# Reshaping an antibody against a GreA/GreB domain protein

A proline flanked by aspartates marks this site on a GreA/GreB C-terminal domain-containing protein from Bacillaceae. All structures and outcomes here were computed, with no affinity measured.

Target: MSHKSYFAEQLQLIDTNFQELKSLYLSSTPLKERDQNFLSSYINELKSYLDIEVSGPIPKVFIGTKVTVMFDGDDDTEDYYICLPKQSDPDAGCISFLSPVGRQLLLRKVDDNVLLNTPAGSLPVTIKSITFAENLILQR

Starting antibody: VH: EVQLQQSGPELVKPGASVKISCKASGYTKKIYIMNWVKQSHGKSLEWIGNILTPNGTVSYNQKFKGKATLTVDKSSTTAYMELRSLTSEDSAVYYCTRADFFFGFFRYWGQGTTLTVSS VL: DIVMTQSHKFMSTSVGDRVSITCKASQDVAEGIAWYQQKPGQSPKLLIYSAFVNYTGVPDRFTGSGSGTDFTFTISSVQAEDLAVYYCQQTFSLPLTFGGGTKLEIK

Co-folded model of the target and the binder:
Amino acid sequence: MSHKSYFAEQLQLIDTNFQELKSLYLSSTPLKERDQNFLSSYINELKSYLDIEVSGPIPKVFIGTKVTVMFDGDDDTEDYYICLPKQSDPDAGCISFLSPVGRQLLLRKVDDNVLLNTPAGSLPVTIKSITFAENLILQR
Amino acid sequence: EVQLQQSGPELVKPGASVKISCKASGYTKKIYIMNWVKQSHGKSLEWIGNILTPNGTVSYNQKFKGKATLTVDKSSTTAYMELRSLTSEDSAVYYCTRADFFFGFFRYWGQGTTLTVSS
Amino acid sequence: DIVMTQSHKFMSTSVGDRVSITCKASQDVAEGIAWYQQKPGQSPKLLIYSAFVNYTGVPDRFTGSGSGTDFTFTISSVQAEDLAVYYCQQTFSLPLTFGGGTKLEIK
């Protein structure tokens, strides 16, 4: 399955389930953090990616991507998978795109420096790679 | 399998200090948050604080600031909590617990360390 | 500090019954709620996170619901092994805080 076929299907699912996803966004996001353009910005970025005729690397963090992050002060990396809320799995590193950290990673680019805010405080990370997360499709 | 093994029970006198250890095994992630939780007899759970790897940032519940000191020895995968100036109100079971980096929920729990401060 | 309130300290039930435990937050915590089970003599065990998501290996009879300030944990058909104290916890902001616990007793 091509990356673009997956994301084209995702776009259709988001359009079909827009009101459900909007409701989940509102319930998961405190009032002060809400962005009225959150879902529309994601849809527009996904459409822009799908309009690119030449195959290339995935340009931004989308739902269904594996994101490799590097920690400040250490050259070690960790892989995380950005997923739908129901696919969340902390043991597999599957982070809902609606979670606090998932929202901070969404639409980021390779080499972005991101200050991730968590209950433990803030952790600076660098996005090192964004690849297609084949394992998120193989649900049983 | 992730396991958190805490040091054994402590019986101490008021005014003393104690250092409780929590050794992790089976955990391969390099980003984690070690939390400490107090459970007094007949009472609920109280969050004491946490320490974030890799940068060592510590956050304390204001109630325990000055009472607890959290540290990590990365070479031995062991977290420590020192409690100082002990009183009978410090008598409790103390847990270490680990969360995934991005979540505040507590997935893995140590077996608990019972601290008794007797006057 | 966000105060988490479980209005019932004790609940009596029978095997096979449906039971619901409530938890109220003193301010909006969105979906930042976890539920723990603590059996006698044991450490707490995570059951539910993000208000409604079952942790790996947690049976489907356990469910969570709610957002904002009002949360519910439900056991659809109580089993004998469900005798425990159940705690809610907000994971929204520091200091992380727990409810007072609800002890489920089997009559």
């Amino acid at each position: 399955m091509s990356h673009k076929s997956y994301f084209a299907e995702q776009l259709q699912l988001i359009d079909t389930n827009f009101q459900e996803l909007k409701s989940l966004y509102l319930s998961s996001t405190p009032l002060k953090e809400r962005d009225q353009n959150f879902l529309s910005s994601y849809i527009n970025e996904l459409k822009s990616y799908l309009d690119i005729e030449v195959s290339g690397p995935i340009p931004k963090v989308f739902i269904g991507t594996k994101v490799t992050v590097m920690f400040d002060g250490d050259d070690d990396t960790e892989d995380y998978y950005i997923c739908l809320p129901k696919q969340s799995d902390p043991d597999a590193g599957c982070i809902s795109f609606l979670s606090p950290v998932g929202r901070q990673l969404l639409l980021r680019k390779v080499d972005d420096n991101v200050l991730l805010n968590t209950p433990a405080g803030s952790l600076p990370v660098t996005i090192k790679s964004i690849t297609f997360a084949e394992n998120l499709i193989l649900q049983r | 399998e992730v396991q958190l093994q805490q040091s054994g029970p402590e019986l101490v006198k008021p005014g003393a200090s104690v250092k409780i250890s929590c050794k992790a095994s089976g955990y391969t992630k390099k980003i984690y948050i070690m939390n400490w939780v107090k459970q007094s007899h007949g009472k609920s759970l109280e969050w004491i604080g946490n320490i974030l790897t890799p940068n060592g940032t510590v956050s304390y519940n204001q109630k325990f600031k000055g009472k607890a000191t959290l540290t990590v020895d990365k070479s031995s995968t062991t977290a420590y909590m020192e409690l100082r100036s002990l009183t009978s109100e410090d008598s409790a079971v103390y847990y270490c617990t680990r969360a995934d980096f991005f979540f505040g929920f507590f997935r893995y729990w140590g077996q608990g360390t019972t601290l008794t401060v007797s006057s | 500090d966000i105060v988490m309130t479980q209005s019932h300290k004790f609940m009596s039930t029978s095997v096979g019954d449906r039971v619901s435990i409530t938890c109220k937050a003193s301010q909006d915590v969105a979906e930042g709620i976890a539920w723990y089970q603590q059996k006698p003599g044991q450490s707490p065990k995570l059951l539910i996170y993000s208000a409604f998501v079952n942790y790996t290996g947690v049976p489907d009879r356990f469910t969570g619901s709610g957002s904002g300030t009002d949360f519910t944990f439900t056991i659809s058909s109580v089993q004998a092994e469900d005798l425990a104290v159940y705690y809610c916890q907000q994971t929204f902001s520091l200091p992380l805080t727990f409810g007072g616990g609800t002890k489920l007793e089997i009559k």

Numbering is sequential along each chain. Each mutant was made from, and compared with, the best design so far, called the baseline.

## 1. Heavy-chain 102, light-chain 94

Heavy-chain p.Phe102Tyr with light-chain p.Leu94Arg lowered predicted affinity. In CDR-H3, Phe102 lay against target Tyr80, Ile95, Val101 and Leu116; tyrosine lost Leu116, and its hydroxyl may suit this greasy patch poorly. Light-chain residue 94 shifted from target Pro119 to Ala120.

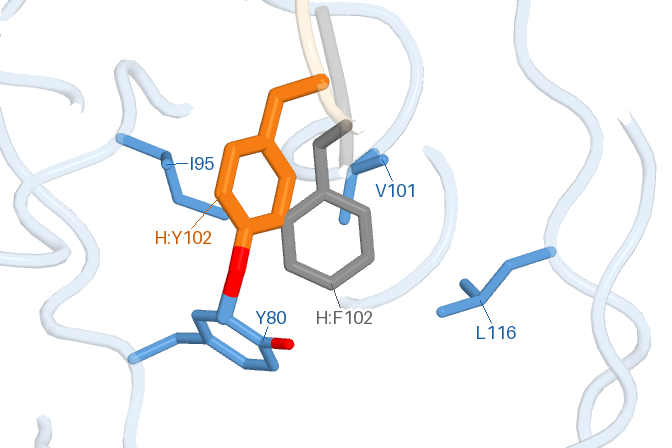
Heavy-chain p.Phe102Tyr beside target Tyr80, Ile95, Val101 and Leu116, with the old side chain gray, the new orange and the target blue. In every panel, a dashed line is a polar contact in that particular model; the text goes by what most predictions agree on, which may be fewer bonds.

## 2. Heavy-chain 54 and 108

Heavy-chain p.Pro54Gln and p.Tyr108His were together predicted to be harmful. In CDR-H2, glutamine kept proline's contact with target Phe71 but exchanged nonpolar Leu123 for Asp74. Histidine, shorter than tyrosine, lost the hydrogen bond to target Asp91.

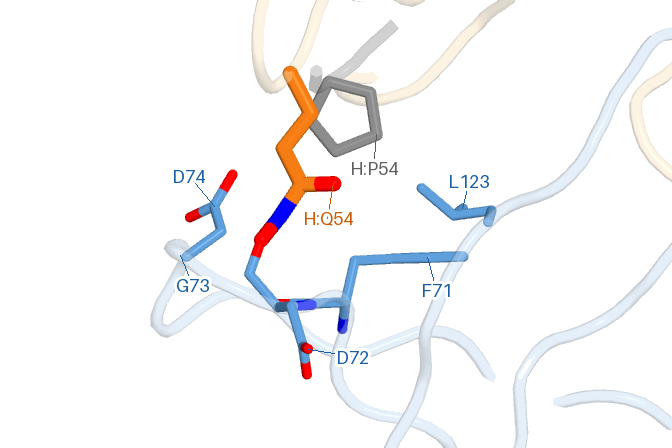
Heavy-chain p.Pro54Gln near target Phe71, Asp74 and Leu123.

## 3. Heavy-chain 31, light-chain 96

Heavy-chain p.Ile31Met with light-chain p.Leu96Thr was predicted to be harmless, though no improvement. In CDR-H1, methionine retained target Phe71 and replaced packing against Glu78 and Leu123 with a backbone hydrogen bond to Glu78. Threonine gave up only a glancing contact with target Pro119. The baseline stayed.

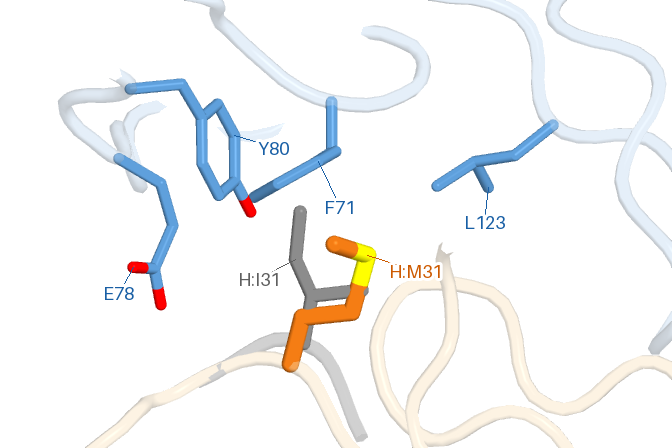
Heavy-chain p.Ile31Met near target Phe71, Glu78 and Leu123.

## 4. Heavy-chain 30 and 54

With heavy-chain p.Lys30Leu and p.Pro54Ile, predicted affinity was far lower. Lys30 had formed a salt bridge with target Asp76 and a backbone hydrogen bond to Glu78; uncharged leucine kept neither. Ile54 left target Phe71 and Leu123 for Asp74, probably a poor partner for a hydrocarbon.

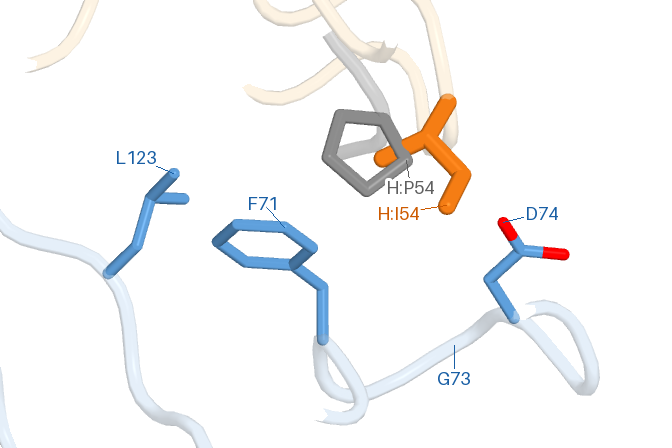
Heavy-chain p.Pro54Ile near target Phe71, Asp74 and Leu123.

## 5. Heavy-chain 30 and 31

Combining heavy-chain p.Lys30Tyr and p.Ile31Phe was predicted to be very harmful. The complex could not be modelled reliably, leaving the new contacts unknown. Removing a positive charge and adding bulky rings may have disrupted CDR-H1's fit against target Phe71, Asp76 and Glu78.

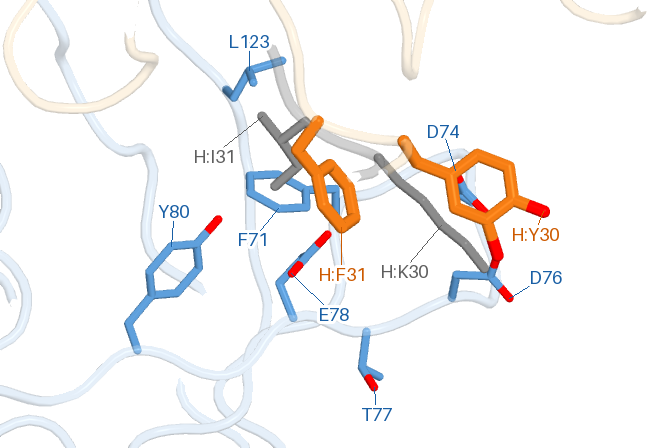
Heavy-chain p.Lys30Tyr and p.Ile31Phe with target Phe71, Asp76 and Glu78.

## 6. Heavy-chain 29, light-chain 32

Heavy-chain p.Lys29Arg with light-chain p.Gly32Glu raised predicted affinity. Arginine preserved the salt bridge to target Glu78, while its longer, flat-ended side chain reached Tyr80 and hydrogen-bonded to the Asp79 backbone. In CDR-L1, glutamate met target Pro100, where glycine had made no lasting contact. Both mutations entered the baseline.

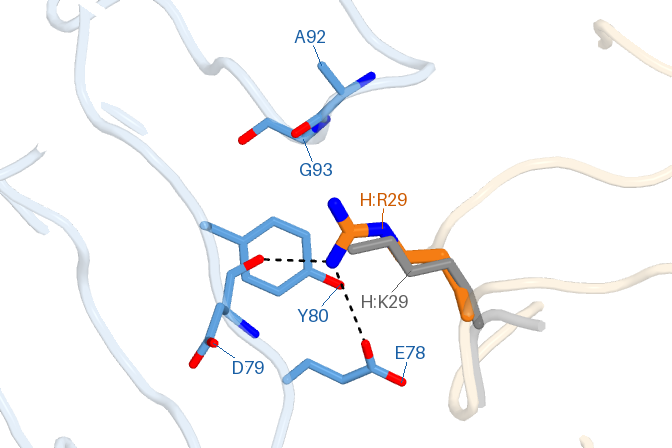
Heavy-chain p.Lys29Arg beside target Glu78, Asp79 and Tyr80.

## 7. Light-chain 31 and 53

Light-chain p.Glu31Arg and p.Val53Ile were jointly predicted to be helpful. Arginine kept glutamate's contacts with target Ser27 and Ser28 and extended along their helix to Leu24, which light-chain Phe52 now also met. In CDR-L2, the larger isoleucine just reached target Pro85 and Ser88. Broader packing may explain the gain, and this mutant became the baseline.

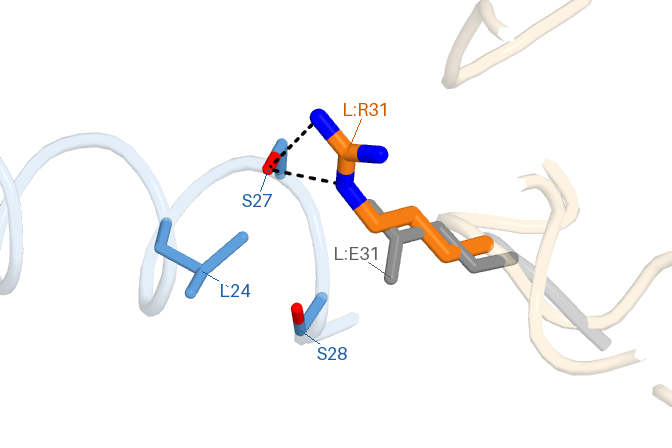
Light-chain p.Glu31Arg beside target Leu24, Ser27 and Ser28.

## 8. Heavy-chain 31 and 55

Predicted affinity was lower after heavy-chain p.Ile31Thr and p.Asn55Ile. Threonine retained target Phe71 and added a hydrogen bond to Glu78, while residue 55 still only grazed target Leu123. These contacts do not explain the decline.

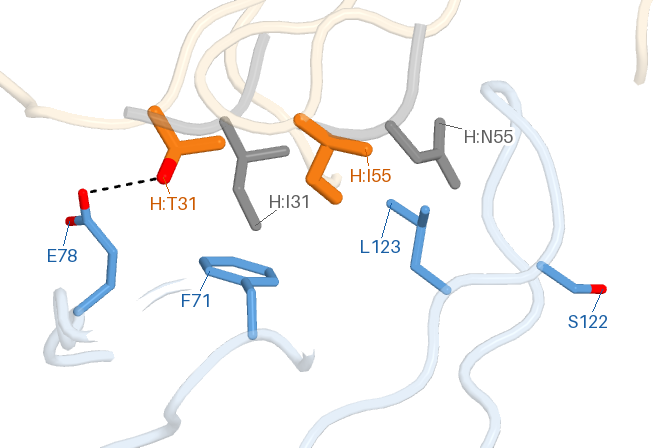
Heavy-chain p.Ile31Thr and p.Asn55Ile near target Phe71, Glu78 and Leu123.

## 9. Heavy-chain 29, light-chain 31

Heavy-chain p.Arg29Met with light-chain p.Arg31His was predicted to be harmful. Methionine still lay against target Glu78 but lost the salt bridge, the Asp79 hydrogen bond and Tyr80. Histidine hydrogen-bonded to target Ser27 and Ser28 but fell short of Leu24. Arginine's reach may matter at either position.

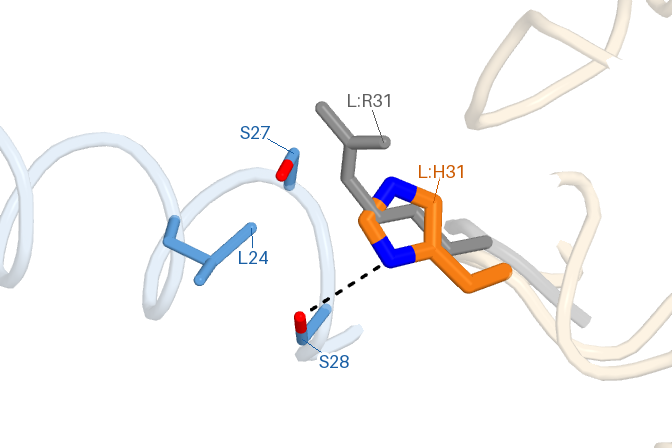
Light-chain p.Arg31His near target Leu24, Ser27 and Ser28.

## 10. Heavy-chain 101, light-chain 30

Heavy-chain p.Phe101Ser and light-chain p.Ala30Phe left predicted affinity far lower. Small, polar serine abandoned the ring's packing against target Thr118 and Leu123. Light-chain Phe30 covered the same target residues as alanine, Ser28 through Pro30. Heavy-chain Asp100 also approached target Asp91, a potentially repulsive pairing.

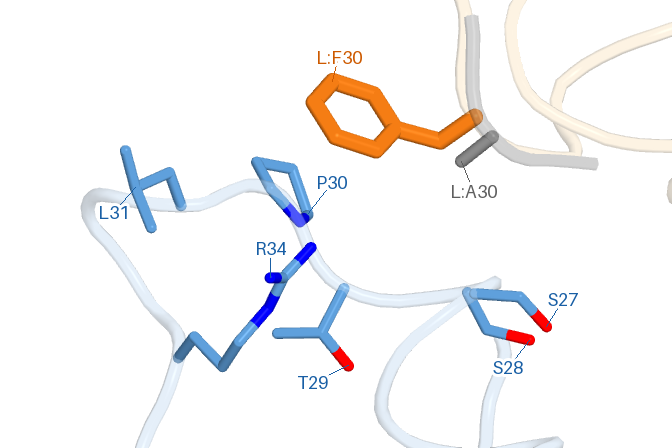
Light-chain p.Ala30Phe beside target Ser28, Thr29 and Pro30.

## 11. Light-chain 56 and 94

Light-chain p.Thr56Ile with p.Leu94Val lowered predicted affinity. Thr56 had brushed target Asp89 and Asp91; isoleucine, lacking a hydroxyl, brushed only Asp89. In CDR-L3, the shorter valine merely skimmed target Pro119 and Ala120, suggesting a looser fit than leucine's against Pro119.

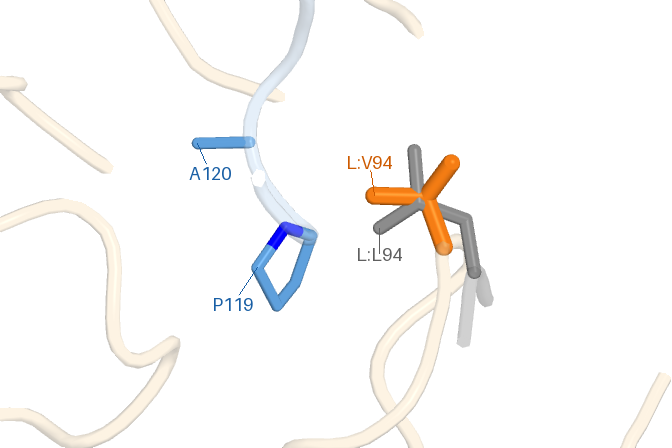
Light-chain p.Leu94Val near target Pro119 and Ala120.

## 12. Heavy-chain 101, light-chain 28

Heavy-chain p.Phe101Ser, paired with light-chain p.Asp28Asn, was predicted to be harmful. Neither new residue held a stable target contact. Light-chain Asp28 had only skirted target Pro30 and Leu31, so losing the ring against Thr118 and Leu123 is the likelier cause, although that mutation was never tested alone.

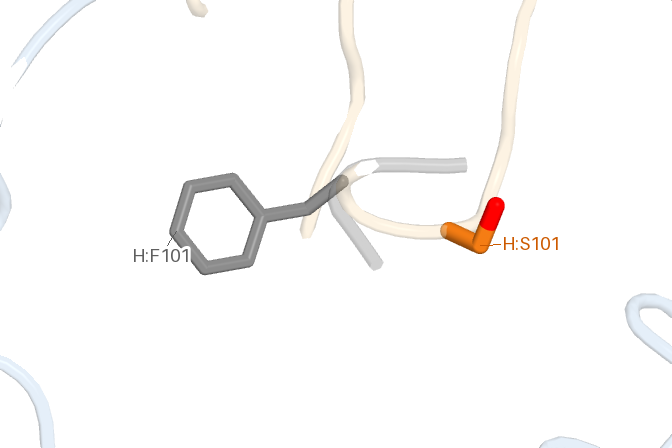
Heavy-chain p.Phe101Ser, with the old binder overlaid on the new pose and no target residue near enough to draw.

## 13. Heavy-chain 105 and 107

With heavy-chain p.Phe105Glu and p.Arg107Gln, predicted affinity was higher. Glutamate largely relinquished target Pro90, while glutamine kept it but lost arginine's salt bridge to Asp91. However, heavy-chain Phe103 gained target Asp89, Gly93 and Cys94, suggesting that CDR-H3 had settled into a better fit. Both mutations joined the baseline.

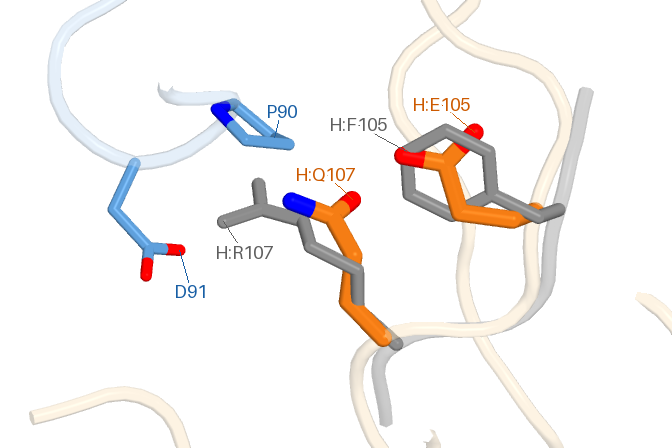
Heavy-chain p.Arg107Gln and p.Phe105Glu near target Pro90 and Asp91.

## 14. Heavy-chain 101 and 104

Heavy-chain p.Phe101Tyr with p.Gly104Leu left predicted affinity about unchanged. Tyrosine kept a ring against target Thr118 and Leu123, adding hydrogen bonds to Thr118 and the Leu116 and Gly121 backbones. Leucine met target Thr118 and Pro119, where glycine had no persistent contact. Burying a hydroxyl or stiffening the loop may have offset these additions, and the baseline stayed.

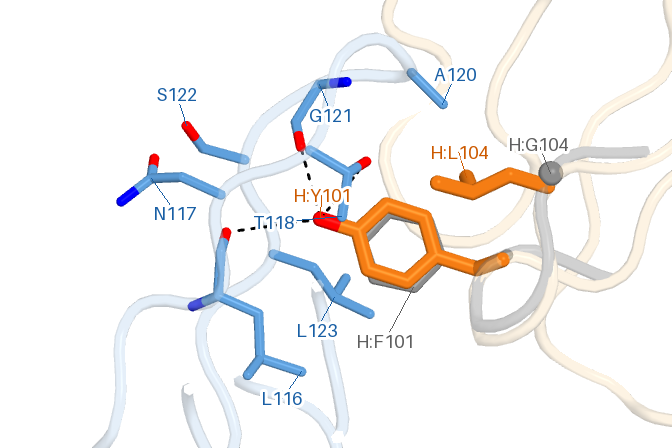
Heavy-chain p.Phe101Tyr and p.Gly104Leu near target Leu116, Thr118, Gly121 and Leu123.

## What this target wants

Mutant 13 was best overall, with a confidently modelled interface and far higher predicted affinity than the start. It carried heavy-chain p.Lys29Arg, p.Phe105Glu and p.Arg107Gln, and light-chain p.Glu31Arg, p.Gly32Glu and p.Val53Ile.

Final antibody: VH: EVQLQQSGPELVKPGASVKISCKASGYTRKIYIMNWVKQSHGKSLEWIGNILTPNGTVSYNQKFKGKATLTVDKSSTTAYMELRSLTSEDSAVYYCTRADFFFGEFQYWGQGTTLTVSS VL: DIVMTQSHKFMSTSVGDRVSITCKASQDVAREIAWYQQKPGQSPKLLIYSAFINYTGVPDRFTGSGSGTDFTFTISSVQAEDLAVYYCQQTFSLPLTFGGGTKLEIK

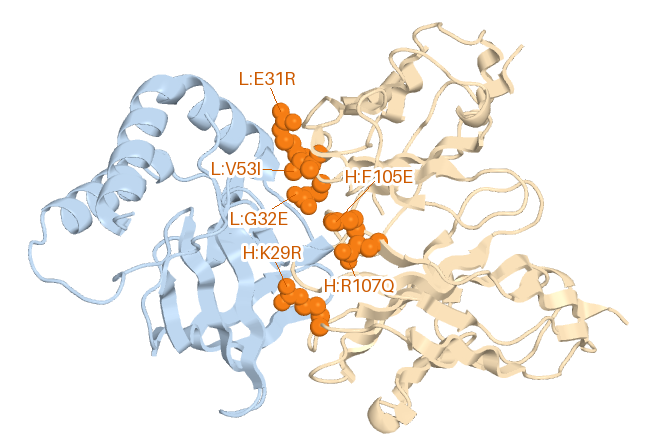
The final complex, with the target pale blue, the antibody pale orange and side chains differing from the start as orange spheres.

Because mutations came in pairs, individual preferences remain inferences. The predictions favor an aromatic heavy-chain core: Phe or Tyr at 101 against target Thr118 and Leu123, Phe102 in the Tyr80 and Ile95 patch, and Phe103 beside Pro90. Around target Phe71 and Glu78, they favor positive heavy-chain Arg29 and Lys30, nonpolar Ile or Met at 31, and compact Pro54. Heavy-chain Tyr108 supplied a hydrogen bond to target Asp91, whereas the salt bridge there appeared dispensable.

On the light chain, they favor long Arg31 along the target's Leu24 helix, Glu32 at Pro100, Ile53 near Pro85 and Leu94 on Pro119. They argue against shrinking heavy-chain 101, stripping CDR-H1 of positive charge, or assuming that extra hydrogen bonds will raise predicted affinity.